User: What surface does this 93-residue minibinder cover on its target, small ribosomal subunit protein eS24 from a Candidatus Bathyarchaeota archaeon?

Target: MEVKVLSERYNPLLRRREIQVEISHPGQGTPTRASAKELLASELKLDKEILVIRKIITKTGMNKTICEAEVYGDPELMKMVFPKHIIERETPKEGQGASE

Starting binder: GLEIEKEDLEEFFELVNKFGIKDEELYRELLLILMAIVKRVKSMSKSELRDFRKELDETLERIFSSFGAYDEKIVRPFRRYFKRLIKKYWAEK

Expert: It covers a hydrophobic patch formed by the target's loop residues Leu13 and Leu14 and helical residues Leu77, Met80 and Val81. Charged target residues border it: Arg16, Arg54, Asp74 and Glu76. All structures here are computed, and each binding verdict is a prediction from the modelled interface, not a measurement. Edits are made to the baseline, the best binder so far.

User: How do aspartate in place of Glu24 and leucine in place of Ile33 alter the interaction?

Expert: In helix 2, Glu24 grazes target Arg89 and Ile33 rests on target Leu13. The predicted interaction is diminished. Both new residues keep those partners, so the contacts don't explain the drop.

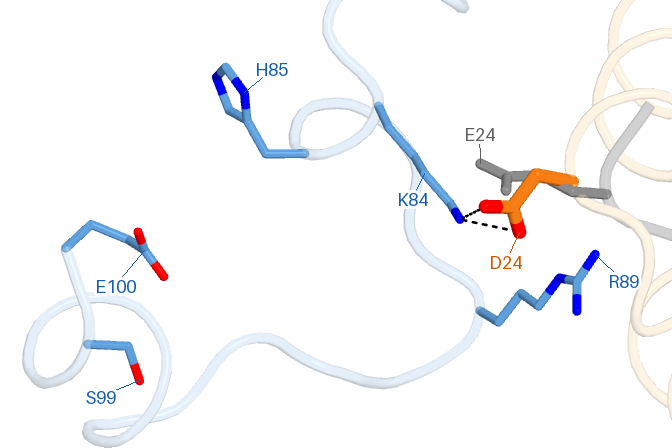
Aspartate in place of Glu24 near target Arg89, with the old side chain gray, the new orange and target residues blue. Dashes in these pictures mark polar contacts in a single prediction; a bond that most other predictions lack is treated as absent in the text.

User: How do alanine in place of Leu9 and serine in place of Phe13 alter recognition?

Expert: In helix 1, Leu9 brushes target Ile87, while Phe13 lies against target Ile87, Glu88 and Arg89. Predicted recognition is about the same, and the baseline stays. Neither replacement holds a contact, suggesting this patch contributes little.

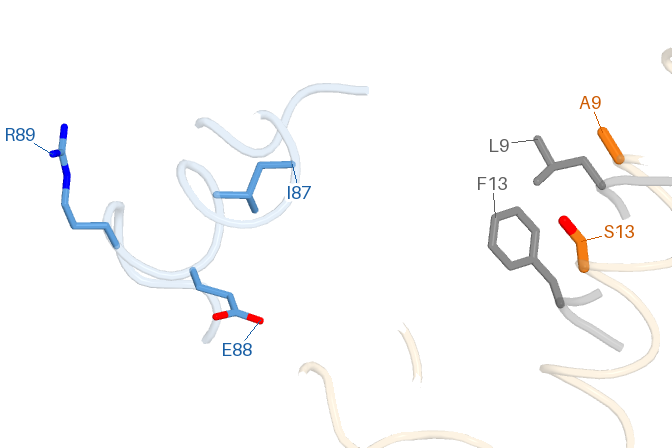
Serine in place of Phe13 and alanine in place of Leu9, near target Ile87.

User: What are arginine in place of Tyr27 and glutamine in place of Glu55 likely to do?

Expert: Tyr27 in helix 2 meets target His85 and Arg89; Glu55 in helix 3 meets target Pro12 and Leu13. The edits are predicted to enhance binding, and both enter the baseline. Gln55 keeps its partners, while Arg27 forms a salt bridge with target Glu90, a possible source of the gain.

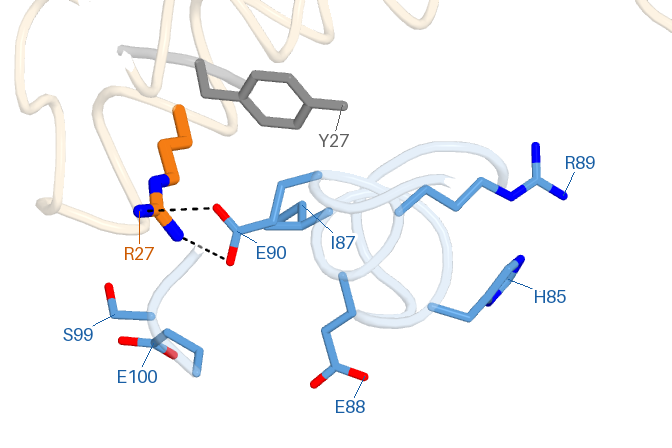
Arginine in place of Tyr27, near target His85, Arg89 and Glu90.

User: Does the variant with isoleucine in place of Leu2 and aspartate in place of Glu29 enhance binding?

Expert: Loop residue Leu2 touches target Met80; Glu29 in helix 2 pairs with target Arg16 and Arg54. Yes, predicted binding improves, and both edits carry forward. Asp29 keeps both salt bridges and Ile2 also reaches target Glu76, perhaps giving a closer fit.

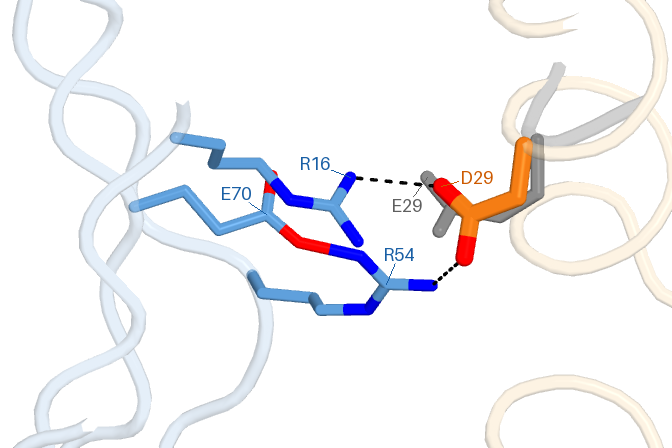
Aspartate in place of Glu29, near target Arg16, Arg54 and Glu70.

User: Leucine in place of Ile2, glutamine in place of Lys39, serine in place of Gln55: gain, loss or wash?

Expert: Ile2 touches target Glu76 and Met80, Lys39 in helix 2 bridges target Asp74 and Glu76, and Gln55 meets target Pro12 and Leu13. A large predicted loss. All three lose contacts, and neutral Gln39 cannot form the salt bridges, which probably matters.

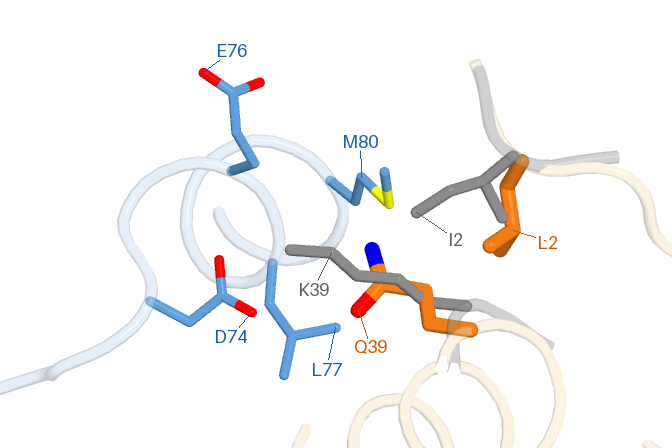
Glutamine in place of Lys39 and leucine in place of Ile2, near target Asp74 and Glu76.

User: How do serine in place of Leu31, valine in place of Leu32 and asparagine in place of Lys39 affect the interaction?

Expert: Both helix 2 leucines touch target Val81, Leu32 also meets target Tyr72 and Leu77, and Lys39 holds the acidic pair. The modelled interaction is greatly diminished. The binder shifts, Ser31 scarcely makes contact, Val32 meets target Leu14 and Asn39 has no partner. Lost charge pairing may again contribute.

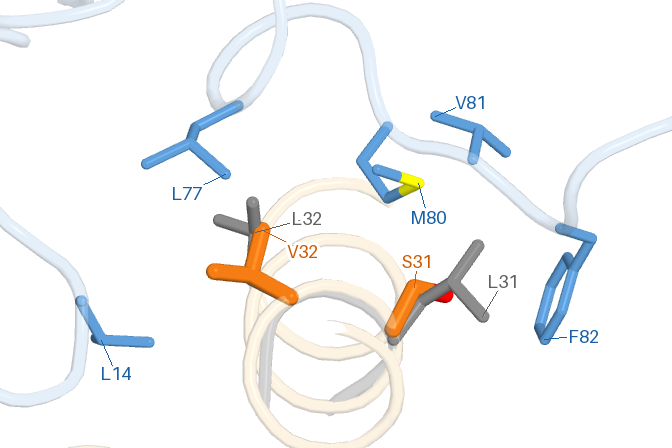
Valine in place of Leu32 and serine in place of Leu31 near target Val81, with the old binder overlaid on the new pose.

User: How does recognition change with methionine in place of Leu32 and alanine in place of Phe52?

Expert: Leu32 sits against target Tyr72, Leu77 and Val81; Phe52 in helix 3 covers target Leu13. Predicted recognition worsens. Met32 keeps its partners and adds target Leu14, but binder Ala52 and Gln55 lose target Leu13, plausibly leaving it less buried.

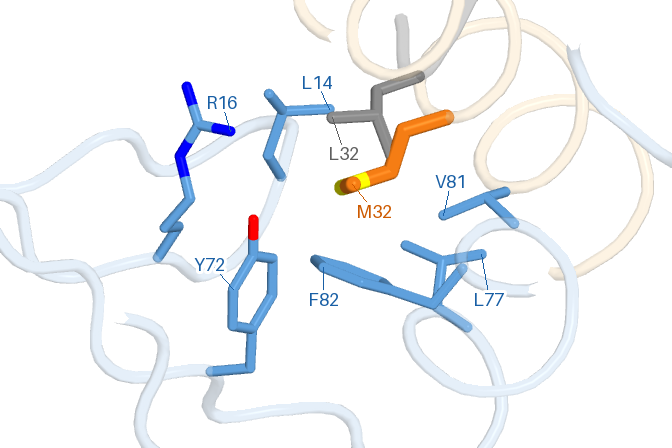
Methionine in place of Leu32, near target Leu14, Tyr72 and Val81.

User: What is likely with glutamine in place of Arg28, valine in place of Gln55 and asparagine in place of Phe67?

Expert: Arg28 in helix 2 bridges target Glu70 and leans on target Val81 and Phe82. In helix 3, Gln55 meets target Pro12 and Leu13, and Phe67 grazes target Arg54. Binding is expected to diminish. The pose moves; Gln28 and Val55 keep their packing, but the salt bridge and Phe67's light contact vanish, either of which might matter.

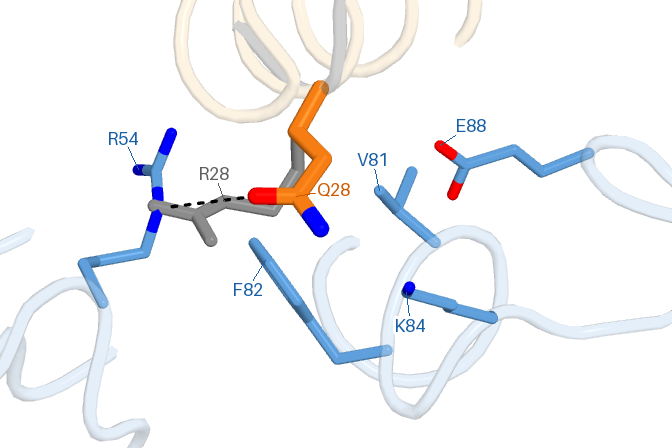
Glutamine in place of Arg28 near target Val81 and Phe82, with the old binder overlaid on the new pose.

User: Do phenylalanine in place of Asp29, arginine in place of Leu32, tyrosine in place of Phe52 and alanine in place of Leu56 enhance binding?

Expert: Asp29 pairs with target Arg16 and Arg54, Leu32 faces the hydrophobic patch, and Phe52 and, lightly, Leu56 touch target Leu13. No, predicted binding falls sharply. The variant cannot be placed reliably; removing an acid and pushing a charge into nonpolar surroundings are plausible causes.

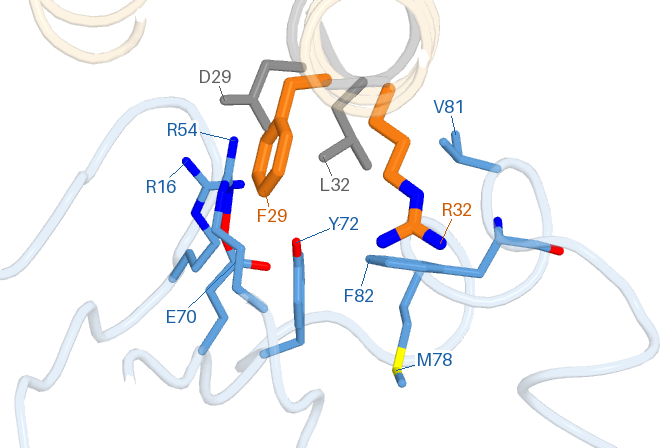
Arginine in place of Leu32 and phenylalanine in place of Asp29, overlaid on the earlier pose near target Arg16 and Tyr72.

User: Valine in place of Ile2 and serine in place of Thr59: gain, loss or wash?

Expert: Ile2 touches target Glu76 and Met80; Thr59 in helix 3 hydrogen-bonds to target Asn11 and touches target Leu13. A predicted wash, so the baseline stands. Val2 retains Met80 and Ser59 both partners, suggesting the smaller hydroxyl side chain suffices.

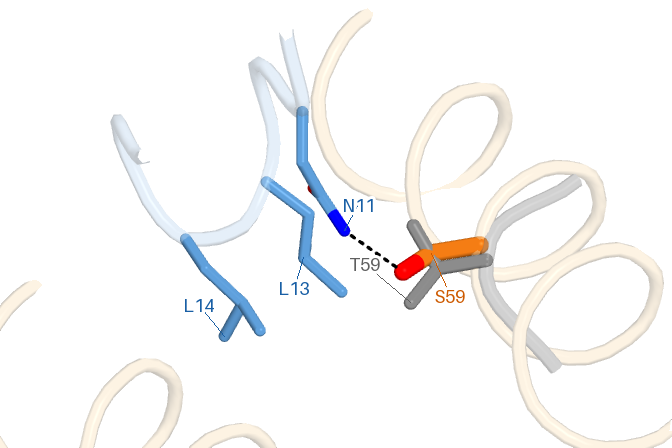
Serine in place of Thr59, near target Asn11 and Leu13.

User: How do isoleucine in place of Leu31, histidine in place of Leu32, serine in place of Phe52 and leucine in place of Gln55 alter the interaction?

Expert: The original leucines share target Val81, while Phe52 and Gln55 share target Leu13. The computed interaction is much diminished. No trustworthy pose emerges, so disruption of both hydrophobic areas is only a guess.

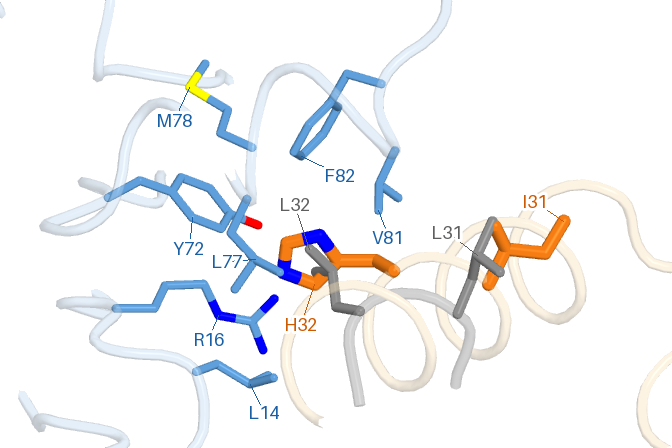
Histidine in place of Leu32 and isoleucine in place of Leu31, overlaid on the earlier pose near target Leu77 and Val81.

User: What happens to recognition with glutamine in place of Leu31, phenylalanine in place of Leu32, tyrosine in place of Phe52 and methionine in place of Phe67?

Expert: The leucines meet the target's Val81 patch, Phe52 covers its Leu13, and Phe67 skims its Arg54. Predicted recognition worsens greatly. Gln31 and Tyr52 keep their partners, Met67 has none, and Phe32 adds target Leu14 and Met78. These contacts offer no clear explanation.

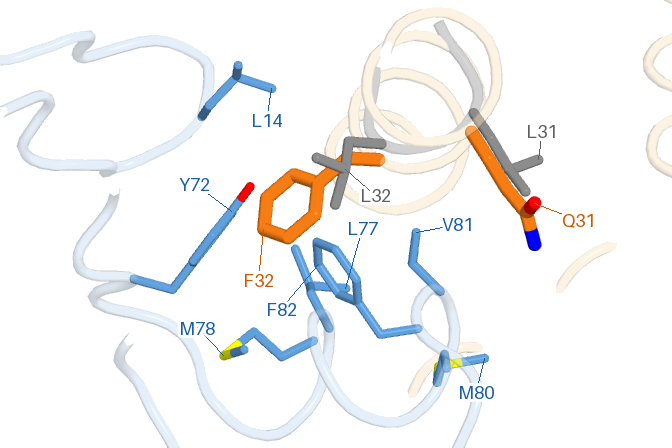
Phenylalanine in place of Leu32 and glutamine in place of Leu31, near target Met78 and Val81.

User: What are serine in place of Asp29 and glutamine in place of Met35 likely to do?

Expert: Asp29 bridges target Arg16 and Arg54; Met35 in helix 2 rests on target Met80. Binding is predicted to diminish steeply. Ser29 manages only a hydrogen bond to Arg16, and Gln35 sets a polar group against Met80. Both could be costly.

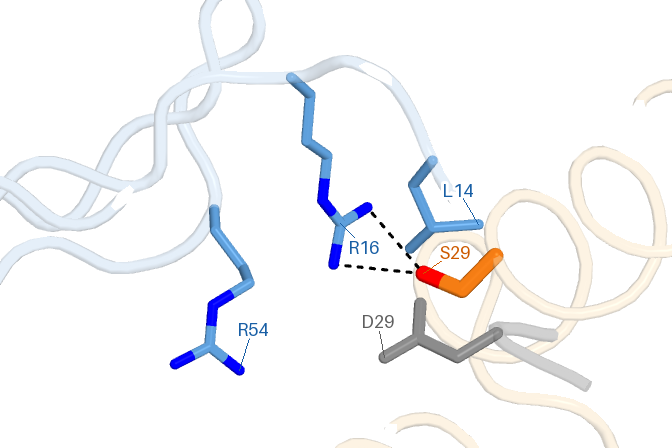
Serine in place of Asp29, near target Arg16 and Arg54.

User: Does the variant with alanine in place of Leu31, histidine in place of Leu32 and leucine in place of Lys39 enhance binding?

Expert: Leu31 and Leu32 share target Val81, and Lys39 pairs with target Asp74 and Glu76. No, predicted binding is greatly reduced. In a shifted pose, Ala31 and Leu39 lose contact, while His32 touches target Tyr72 and hydrogen-bonds to target Leu77's backbone. That apparently cannot offset the lost salt bridges and packing.

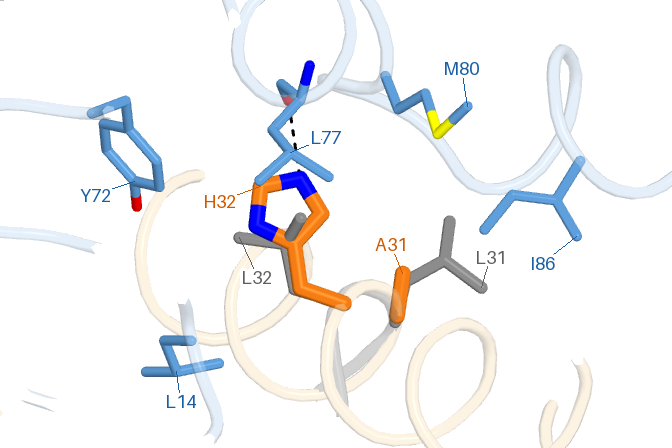
Histidine in place of Leu32 and alanine in place of Leu31 near target Tyr72 and Leu77, with the old binder overlaid on the new pose.

User: Arginine in place of Glu25 and isoleucine in place of Leu31: gain, loss or wash?

Expert: Glu25 in helix 2 lies against target Arg54, and Leu31 against target Val81. A large predicted loss. Arg25 approaches target Arg33, Ile31 makes only glancing contact, and binder Lys39 loses its salt bridges as the pose moves. Repulsion between positive charges may contribute.

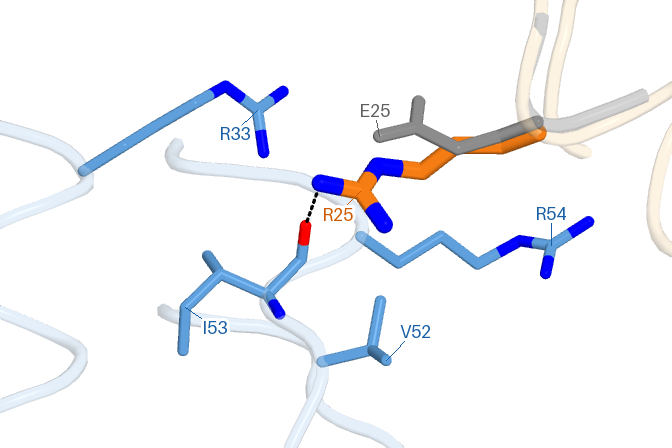
Arginine in place of Glu25 near target Arg33 and Arg54, with the old binder overlaid on the new pose.

User: How do valine in place of Glu25, alanine in place of Leu32 and methionine in place of Arg40 alter the interaction?

Expert: Glu25 meets target Arg54, Leu32 the hydrophobic patch, and Arg40 in helix 2 hydrogen-bonds to target Leu13's backbone. The predicted interaction is greatly diminished. The binder shifts, with Val25 on target Val52 and Arg54, Ala32 on target Val81 and Met40 on target Arg15. Losing the acid or the hydrogen bond could be responsible.

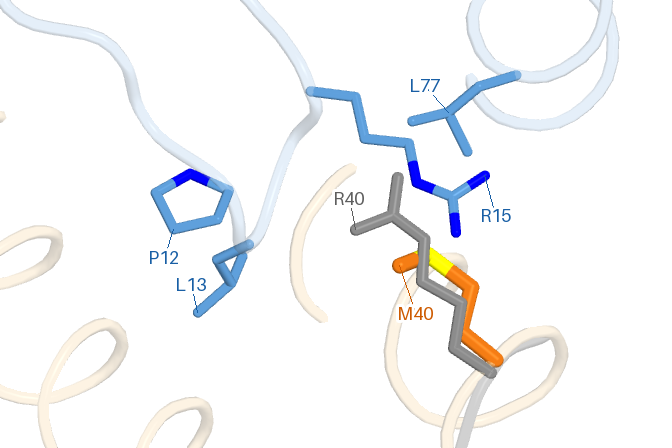
Methionine in place of Arg40 near target Leu13 and Arg15, with the old binder overlaid on the new pose.

User: How do aspartate in place of Glu25, leucine in place of Met35 and arginine in place of Lys73 alter recognition?

Expert: Glu25 touches target Arg54, Met35 touches target Met80, and Lys73 in helix 4 has no steady partner. Predicted recognition improves, and all three join the baseline. Leu35 keeps Met80 and Arg73 stays free. Asp25 adds a salt bridge and a backbone hydrogen bond with Arg54, a plausible but unisolated cause.

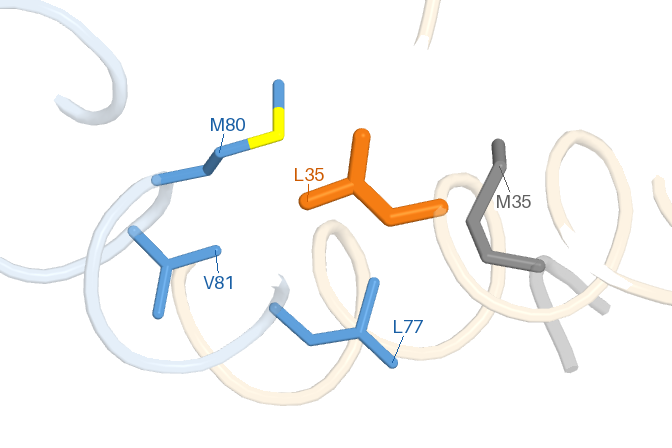
Leucine in place of Met35, near target Leu77, Met80 and Val81.

User: What are tyrosine in place of Leu32 and valine in place of Arg40 likely to do?

Expert: Leu32 touches target Tyr72, Leu77 and Val81; Arg40 bonds to target Leu13's backbone. Predicted binding diminishes sharply. Tyr32 adds a hydrogen bond to target Leu14's backbone, but Val40 cannot supply arginine's. That loss, or crowding by the ring, may explain it.

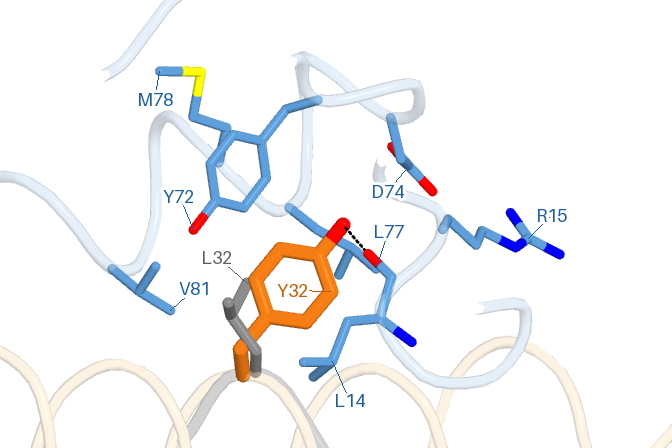
Tyrosine in place of Leu32, near target Leu14, Tyr72 and Leu77.

User: Do tyrosine in place of Phe13, alanine in place of Leu32, glutamine in place of Arg62 and serine in place of Asp71 enhance binding?

Expert: Phe13 touches target Ile87, Leu32 faces the hydrophobic patch, Arg62 in helix 3 abuts like-charged target Arg9, and loop residue Asp71 is free. Yes, predicted binding improves, making this the baseline. Tyr13 and Ser71 lack steady partners, and Ala32 meets target Leu14. Gln62 stays against Arg9 and hydrogen-bonds to target Glu18. Relieved repulsion may help, though no edit is isolated.

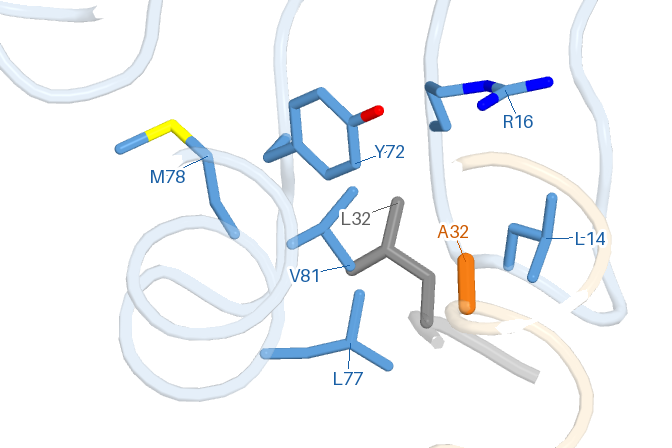
Alanine in place of Leu32, near target Leu14, Tyr72 and Val81.

User: Which design is best overall?

Expert: That baseline, predicted to bind far better than the start: GIEIEKEDLEEFYELVNKFGIKDEDLRRDLLAILLAIVKRVKSMSKSELRDFRKQLDETLEQIFSSFGAYSERIVRPFRRYFKRLIKKYWAEK

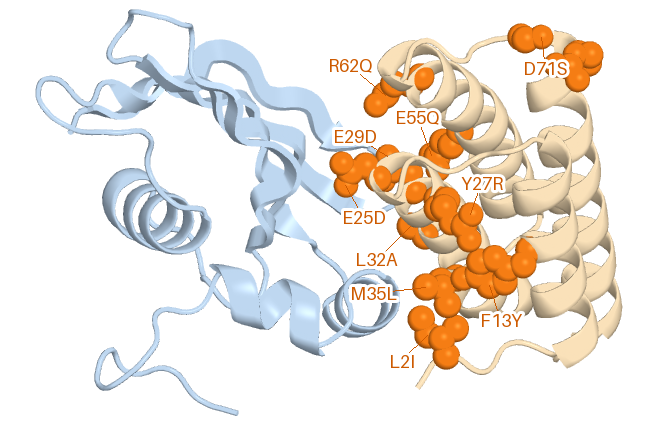
The whole final complex, target pale blue and binder pale orange, with side chains that differ from the start as orange spheres.

User: What does this target want from a binder?

Expert: The predictions favor charged anchors along binder helix 2: aspartates at 25 and 29 for target Arg54 and Arg16, Lys39 for target Asp74 and Glu76, and Arg40 for target Leu13's backbone. They also favor nonpolar binder residues at 2 and 35 over target Met80 and at 33 and 52 around target Leu13, with neutral, polar Gln62 beside target Arg9.

Since edits come in groups, these preferences are inferences. Binder position 32 accepts leucine or, in one combination, alanine, while every variant with a ring or charge there fares far worse. So does every variant replacing binder Leu31, although the best design lacks its contact. The predictions argue against removing the charged anchors, uncovering target Leu13 or putting a positive charge at binder position 25.